# Building a minibinder around a tryptophan

A tryptophan near the start of the target's chain offers a broad aromatic surface, with β-strands close by whose backbones can pair with a partner. The target is a SUN domain-containing protein from Pisolithus microcarpus 441, possibly just one domain of it, and the binder is a 71-residue miniprotein. All structures and binding effects here are computed estimates, untested by experiment.

Target sequence: MRSQSCWLLGGHSGQLGVSLPRVVRISHVVVDHIVDDTLTAPRQMILWGLVDGKDNFSLLRSLRAKLAGNTPDLSEKRTFPAISGGFPFIPLSYFEYSIHAPNLTQTFPVFPFVSDSGMDFGIVVLEILGNWGGMSTCLYRFRVYG

Starting binder: DELVLSIKFAQLDGFLIFEITDSKGKEKIFRIPLDDLNGFRPTSAFFDPKKNEITLVFINDDDILIYRIKK

Co-folded model of the target and the binder:
């Protein structure tokens, strides 16, 4: 197999972290897949953002209950990305890529209570919690908007 | 709303390729020879474009393998 237009993960879950070129109030992210390989599509995903700066920590205090109510229960009651190293991440979005939808490019908003709060982020992690049944997951393209 | 960052993925000619594009169309490309991965497939990646650095992580219950690539 000489060419593949994706990153084939070593399992069905994984993480993609990126230091953004600027600190930004994130509005949404975009995930792409292809028609022919539905089983490797990512399914449940969490977008995490690293909280940094006095203004963001102040805003965070008012959002904790809403964050708790909108975060899925993770194994071992984890509230951070699997390889965070103890940094103060919060969930910005929780969503599912649908193989049943007509669009291969799918857009997922940040929780409105986060984006409306004015919080901004310079580091994010896309955590893939599972896929649509394949032994591995294939990531084609990921985009951040804000 | 403006594009902040786009990451495309590919595997071509024995390389794992990550292509990062910013809002101005500037590209940074990381090419990792698959031979350097010793048959492992990374499950985690972290990109730091300011340092021109990618960190690849392979995790299981008993082993953590970390590759750091700087350009």
């Amino acid at each position: 197999m000489r060419s593949q237009s994706c990153w084939l993960l070593g399992g069905h879950s994984g993480q993609l972290g990126v230091s953004l070129p600027r600190v930004v109030r994130i509005s949404h992210v975009v995930v792409d897949h292809i028609v022919d390989d539905t089983l490797t599509a990512p399914r449940q995903m969490i977008l995490w953002g690293l909280v940094d700066g006095k203004d963001n920590f102040s805003l965070l205090r008012s959002l904790r209950a809403k964050l708790a109510g909108n975060t899925p229960d993770l194994s071992e009651k984890r509230t951070f990305p699997a390889i965070s190293g103890g940094f103060p991440f919060i969930p910005l979005s929780y969503f599912e890529y649908s193989i049943h939808a007509p669009n291969l490019t799918q857009t997922f908003p940040v929780f409105p209570f986060v984006s409306d709060s004015g919080m901004d982020f310079g580091i994010v992690v896309l955590e893939i919690l599972g896929n649509w049944g394949g032994m591995s997951t294939c990531l084609y393209r990921f985009r951040v908007y804000g | 709303d403006e594009l902040v960052l786009s990451i495309k993925f590919a595997q071509l000619d024995g390389f794992l390729i990550f292509e990062i594009t910013d809002s101005k169309g500037k590209e940074k490309i990381f090419r990792i020879p698959l031979d350097d991965l010793n048959g492992f497939r990374p499950t985690s990646a972290f990109f730091d474009p300011k340092k021109n650095e990618i960190t690849l992580v392979f995790i299981n219950d008993d082993d953590i393998l970390i590759y750091r690539i700087k350009k």

That tryptophan is Trp7. Initially, the binder's first strand pairs with the target's backbone at Tyr140, Phe142 and Val144, while its fourth pairs at Gln15, Gly17 and Ser19. Each step mutates the binder's running best, beginning with the starting design.

## Step 1

Problem: Keep, cut or indifferent: aspartate 1 to histidine, valine 4 to alanine, phenylalanine 9 to tyrosine and serine 44 to alanine?

Solution: Cut; predicted binding worsens sharply. On the first strand, the small Ala4 loses valine's contacts with target Leu20, Pro21 and Tyr145. Tyr9 keeps phenylalanine's neighbors but brings a hydroxyl into largely nonpolar surroundings. His1 still bonds to target Ser27, and Ala44 rests against target Gln15. Binder Pro42 also loses its hydrogen bond to target Trp7. No single mutation can be blamed.

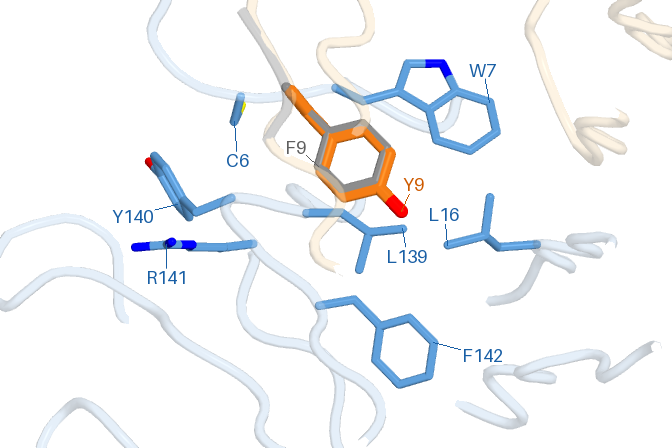
Phenylalanine 9 to tyrosine near target Trp7, Leu16 and Leu139, with the old side chain gray, the new one orange and target residues blue. Throughout, dashed lines are the polar contacts of just the one model drawn; the discussion ignores those that don't recur across predictions.

## Step 2

Problem: Is the leucine 3 to phenylalanine variant better, worse or the same as the running best?

Solution: About the same, by prediction, so it is set aside. Either side chain at this loop position lies against target Arg143 and Tyr145, and the ring brings no evident advantage.

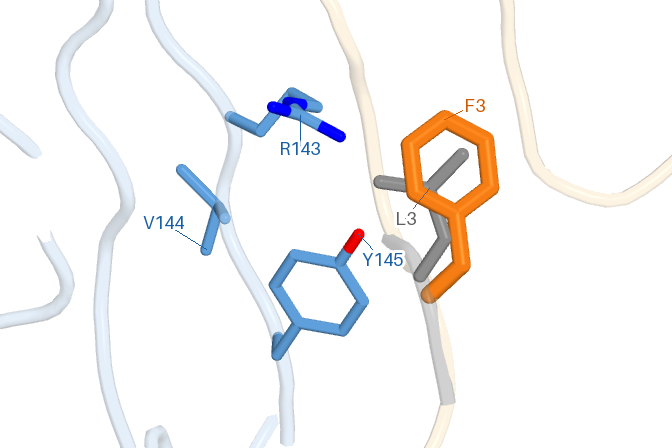
Leucine 3 to phenylalanine beside target Arg143 and Tyr145.

## Step 3

Problem: Do leucine 5 to aspartate, phenylalanine 9 to tyrosine, arginine 41 to lysine and phenylalanine 46 to proline make a weaker binder?

Solution: Yes, far weaker in the prediction, with no reliable placement on the target. Aspartate puts a charge where leucine meets target Val18 and Pro21. Proline, poorly suited to strands, replaces a ring covering target Val18 and Ile123. Either could be responsible, though the other mutations are not cleared.

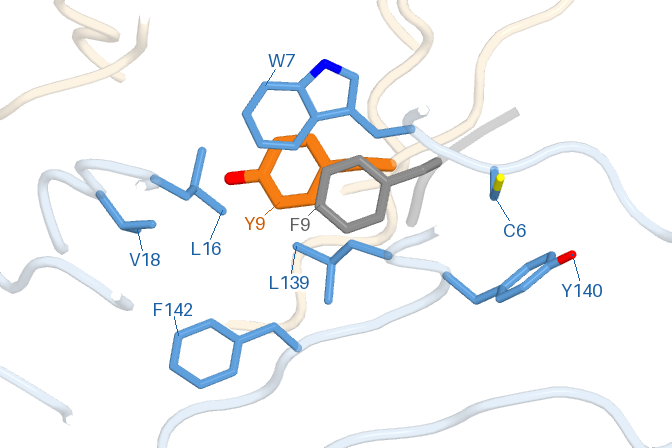
Phenylalanine 9 to tyrosine among target Trp7, Leu16 and Leu139.

## Step 4

Problem: Assume valine 4 to isoleucine, aspartate 13 to glutamate, serine 44 to glutamate and alanine 45 to asparagine. Is binding predicted to drop?

Solution: Yes, it is predicted to drop, and the binder shifts position. Ile4 keeps valine's contacts and adds target Gly146, Glu13 reaches target Met1 and Arg2, and Glu44 only grazes target Phe87. Asn45, however, loses alanine's contact with target Trp7 and its backbone bonds to target Gln15 and Gly17. That disrupted pairing is a plausible cause, though not isolated.

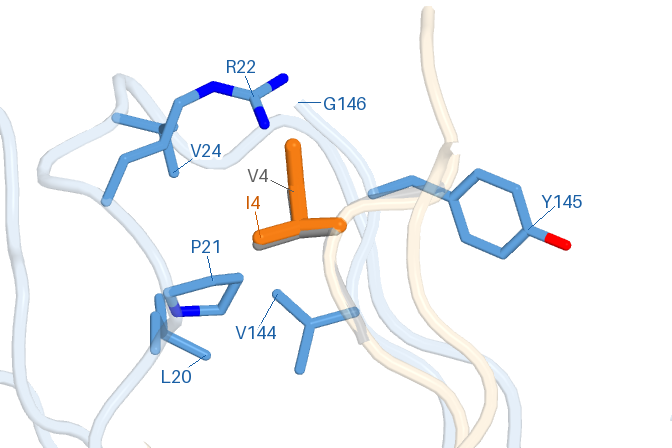
Valine 4 to isoleucine near target Leu20, Pro21, Val24 and Val144.

## Step 5

Problem: Keep, cut or indifferent: aspartate 1 to threonine?

Solution: Indifferent; predicted binding is roughly flat, and the running best stands. The binder's first residue trades a hydrogen bond to target Ser27 and contact with His28 for simple contact with target Ser27 and Gly146. The bond seems dispensable.

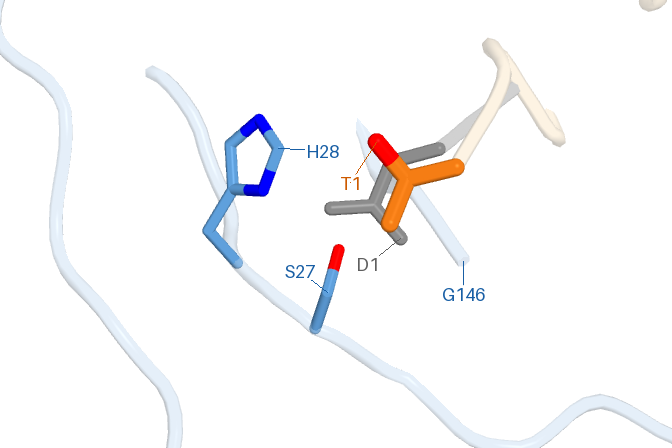
Aspartate 1 to threonine beside target Ser27, His28 and Gly146.

## Step 6

Problem: How does leucine 3 to valine compare with the running best: better, worse or the same?

Solution: Much the same in the model, so leucine stays. The shorter valine keeps target Tyr145 but no longer reaches Arg143. Together with step 2, this suggests the position accepts nonpolar side chains of varied size.

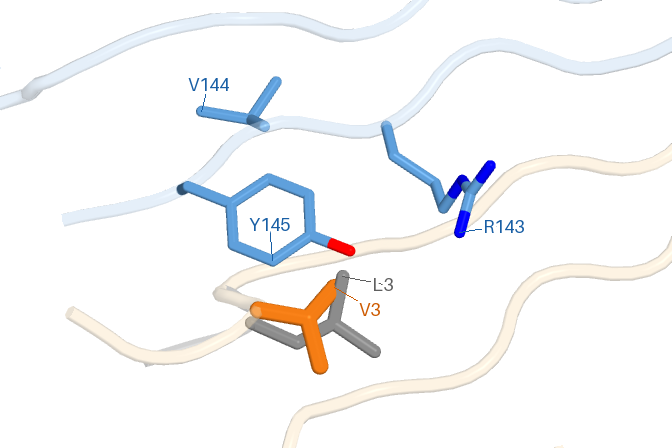
Leucine 3 to valine near target Arg143 and Tyr145.

## Step 7

Problem: Does leucine 5 to alanine weaken the binder?

Solution: No, predicted binding is essentially unchanged, and the mutation is not adopted. Alanine gives up contact with target Val18 and Pro21 but retains the backbone bond to target Val144. Strand pairing may matter more here than side-chain bulk.

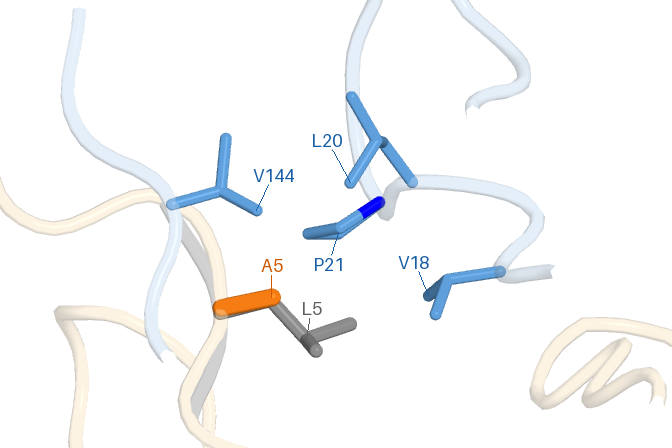
Leucine 5 to alanine near target Val18, Pro21 and Val144.

## Step 8

Problem: Assume leucine 12 to phenylalanine. Is binding predicted to drop?

Solution: No, it is predicted to stay about level, and leucine remains. At the far end of the first strand, leucine only brushes target Ser3, and phenylalanine finds no lasting partner.

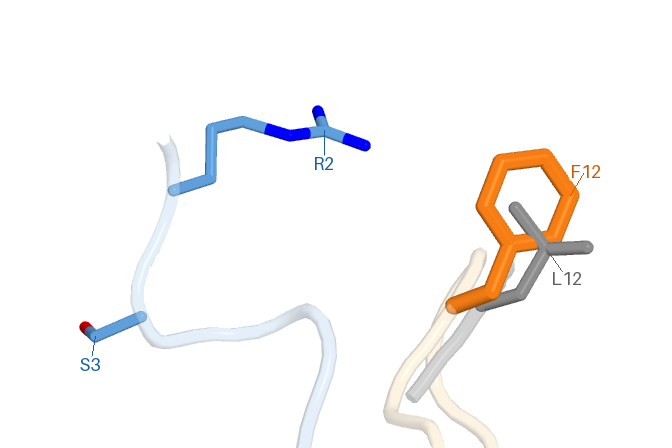
Leucine 12 to phenylalanine near target Arg2 and Ser3.

## Step 9

Problem: Keep, cut or indifferent: isoleucine 7 to lysine?

Solution: Cut; predicted binding is far worse, and no dependable complex emerges. In the middle of the first strand, isoleucine nestles against target Leu16 and Val18 while its backbone pairs with target Phe142. Lysine probably forces a charge into this greasy patch, where shedding water is costly.

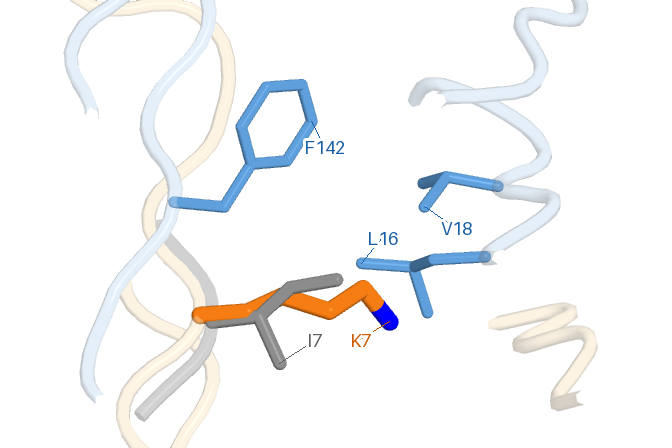
Isoleucine 7 to lysine among target Leu16, Val18 and Phe142.

## Step 10

Problem: Is the phenylalanine 9 to methionine variant better, worse or the same?

Solution: Better, by prediction, and it becomes the running best. Methionine loses target Cys6 but keeps Trp7, Leu16, Leu139, Tyr140 and Arg141. Nearby, binder Lys8 gains target Tyr140 and binder Ala10 gains target Ser5, although binder Pro42 loses its bond to target Trp7. A flexible nonpolar chain may fit this pocket more comfortably than a rigid ring, letting the strand settle.

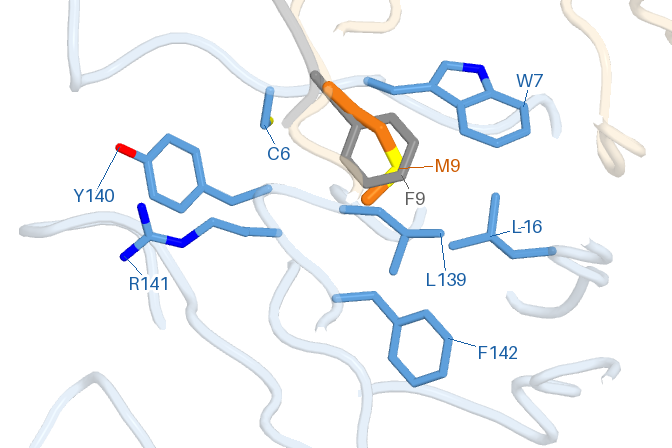
Phenylalanine 9 to methionine among target Trp7, Leu16, Leu139 and Tyr140.

## Step 11

Problem: With Met9 in place, does glutamate 2 to isoleucine make a weaker binder?

Solution: No, modeled binding hardly moves, and glutamate stays. This loop residue meets target Gly146 through a backbone hydrogen bond, which either amino acid can supply.

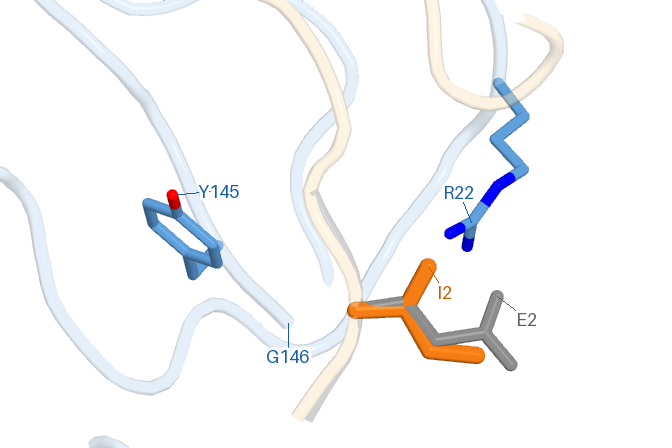
Glutamate 2 to isoleucine near target Arg22, Tyr145 and Gly146.

## Step 12

Problem: Assume arginine 41 to valine. Is binding predicted to drop?

Solution: No, it is expected to stay roughly level, so the running best stands. On the fourth strand, valine keeps contact with target Gly10 but cannot make arginine's hydrogen bond to target Ser136. That bond apparently contributes little.

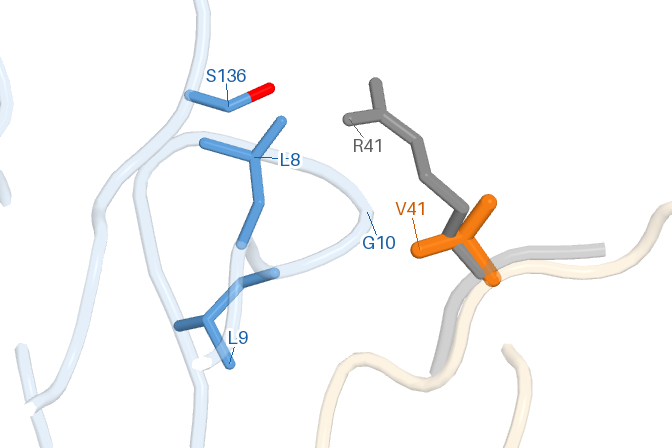
Arginine 41 to valine near target Gly10 and Ser136.

## Step 13

Problem: Keep, cut or indifferent: phenylalanine 18 to threonine, phenylalanine 46 to leucine, phenylalanine 47 to valine and proline 49 to lysine?

Solution: Cut; computed binding falls steeply. Thr18, on the second strand, loses target Trp7. On the fourth, Leu46 loses target Ile123, and Val47 keeps its backbone bonds but loses target Leu16 and Val18. Lys49 gains target Pro21 and a backbone bond to Ser19. Removing the rings together likely strips too much nonpolar cover, though their separate contributions are unknown.

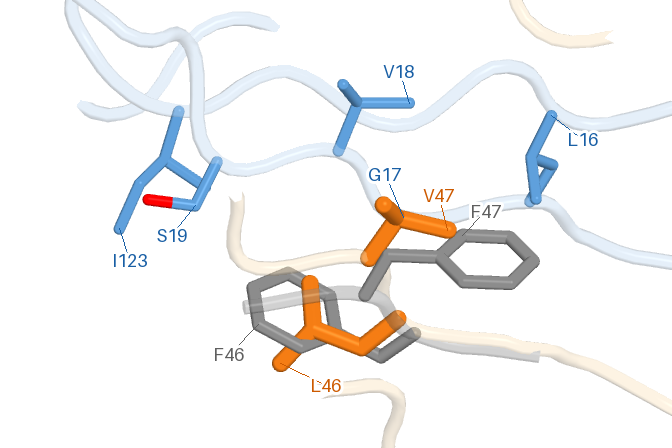
Phenylalanine 47 to valine and phenylalanine 46 to leucine near target Leu16, Val18 and Ile123.

## Step 14

Problem: Taken together, are glutamate 2 to proline, leucine 5 to isoleucine, lysine 8 to leucine and lysine 71 to leucine better, worse or the same?

Solution: Better in the prediction; all are carried forward with Met9. Pro2 keeps the backbone bond to target Gly146 and now also rests against it. Ile5, whose branched shape suits strands, trades side-chain contact with target Leu20 for Val144. Leu8 lies on target Tyr140 and Arg141 as lysine does, but without a positive charge beside the arginine. Leu71 makes no stable target contact. The credit belongs to the group.

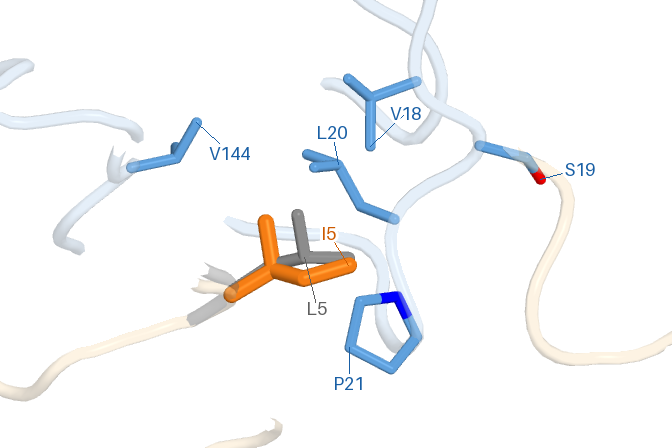
Leucine 5 to isoleucine near target Val18, Pro21 and Val144.

## Step 15

Problem: Do isoleucine 5 to glutamine, leucine 8 to valine, alanine 45 to tyrosine and phenylalanine 46 to tryptophan weaken the binder?

Solution: Yes, it is predicted to be far weaker, with no trustworthy docking. Tyrosine may crowd the spot where alanine tucks against target Trp7, and tryptophan enlarges the ring over target Val18 and Ile123. Glutamine also brings polarity toward target Val18 and Pro21, while valine shortens position 8. These effects cannot be separated.

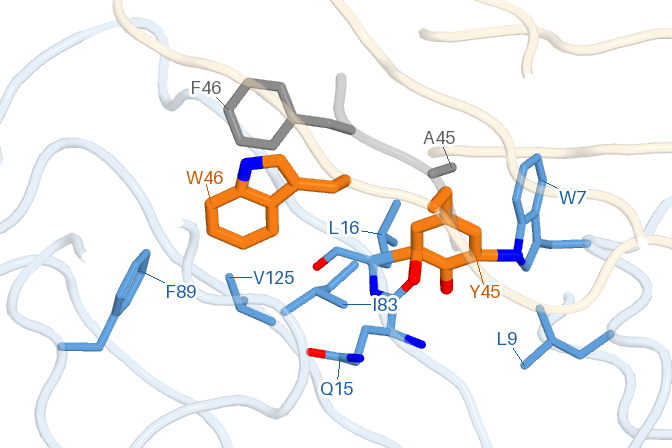
Alanine 45 to tyrosine and phenylalanine 46 to tryptophan near target Trp7, Gln15 and Leu16.

## Step 16

Problem: Assume arginine 41 to valine on the current running best. Is binding predicted to drop?

Solution: No, it is predicted to stay about level, and arginine remains. Its bond to target Ser136 is already absent, and both side chains simply touch target Gly10.

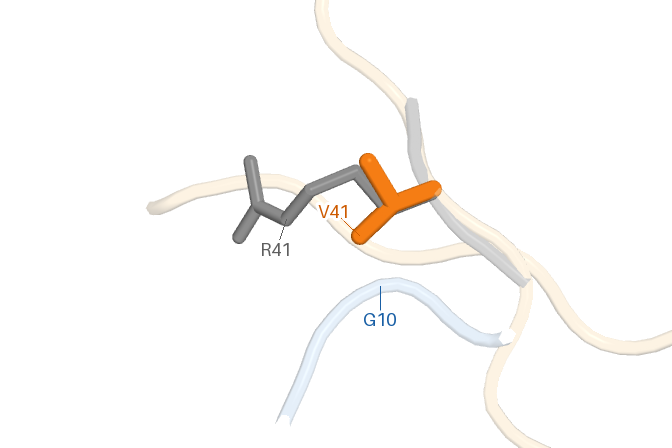
Arginine 41 to valine beside target Gly10.

## Step 17

Problem: Keep, cut or indifferent: aspartate 1 to asparagine, leucine 8 to asparagine, alanine 10 to glutamate and aspartate 48 to proline?

Solution: Cut; predicted binding is much worse. Asn8 and Glu10 form new hydrogen bonds to target Tyr140, but binder residues 8 and 9 lose their packing against it. Asn1 loses the bond to target Ser27. Pro48, ending the fourth strand, loses target Ser19, and binder Phe46 loses target Val18. The new bonds seem not to repay the lost packing, although no mutation is isolated.

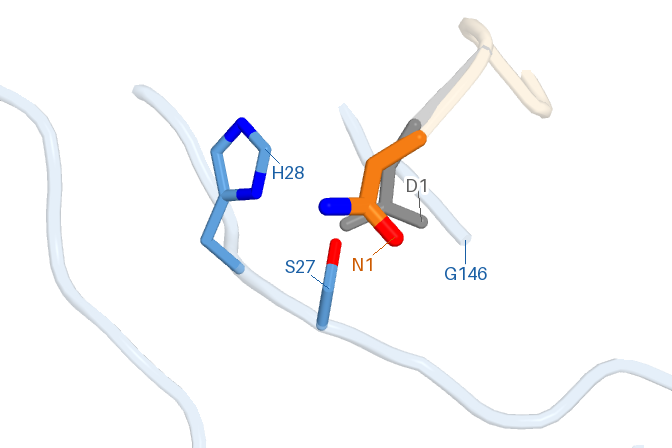
Aspartate 1 to asparagine near target Ser27, His28 and Gly146.

## What this target wants

The best design comes from step 14 and carries Pro2, Ile5, Leu8, Met9 and Leu71. It is predicted to bind far better than the start, with a confidently modeled interface.

Final binder: DPLVISILMAQLDGFLIFEITDSKGKEKIFRIPLDDLNGFRPTSAFFDPKKNEITLVFINDDDILIYRIKL

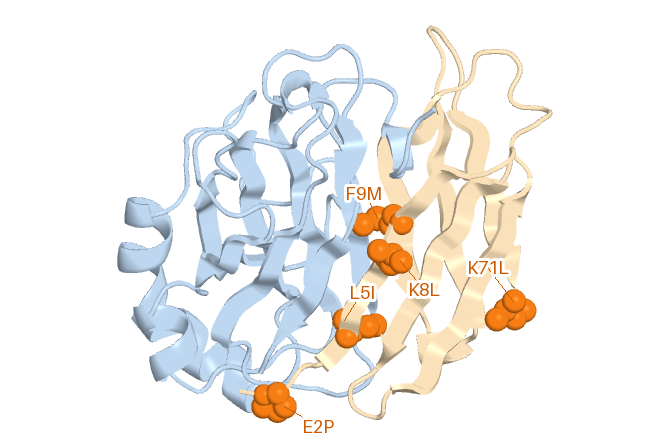
The final complex, with the target pale blue, the binder pale orange and side chains that differ from the start as orange spheres.

The predictions favor two paired strands enclosing nonpolar side chains. Binder residues 4, 5, 7 and 9 pair with the target between Tyr140 and Val144, while 43, 45 and 47 pair between Gln15 and Ser19.

The clearest preferences are at binder position 7, where nonpolar isoleucine far outperforms lysine, and position 9, where methionine beats phenylalanine beside target Trp7. Grouped mutations more tentatively favor a branched nonpolar residue at 4, small alanine at 45, phenylalanines at 18, 46 and 47, and the combination of Pro2, Ile5 and Leu8. Binder positions 1, 2, 3, 12 and 41 tolerate the single mutations tried, and 5 accepts alanine.

The models argue against charge facing target Leu16 and Val18 and, less certainly, against proline in the fourth strand, bulk at binder position 45, and trading nonpolar packing for hydrogen bonds.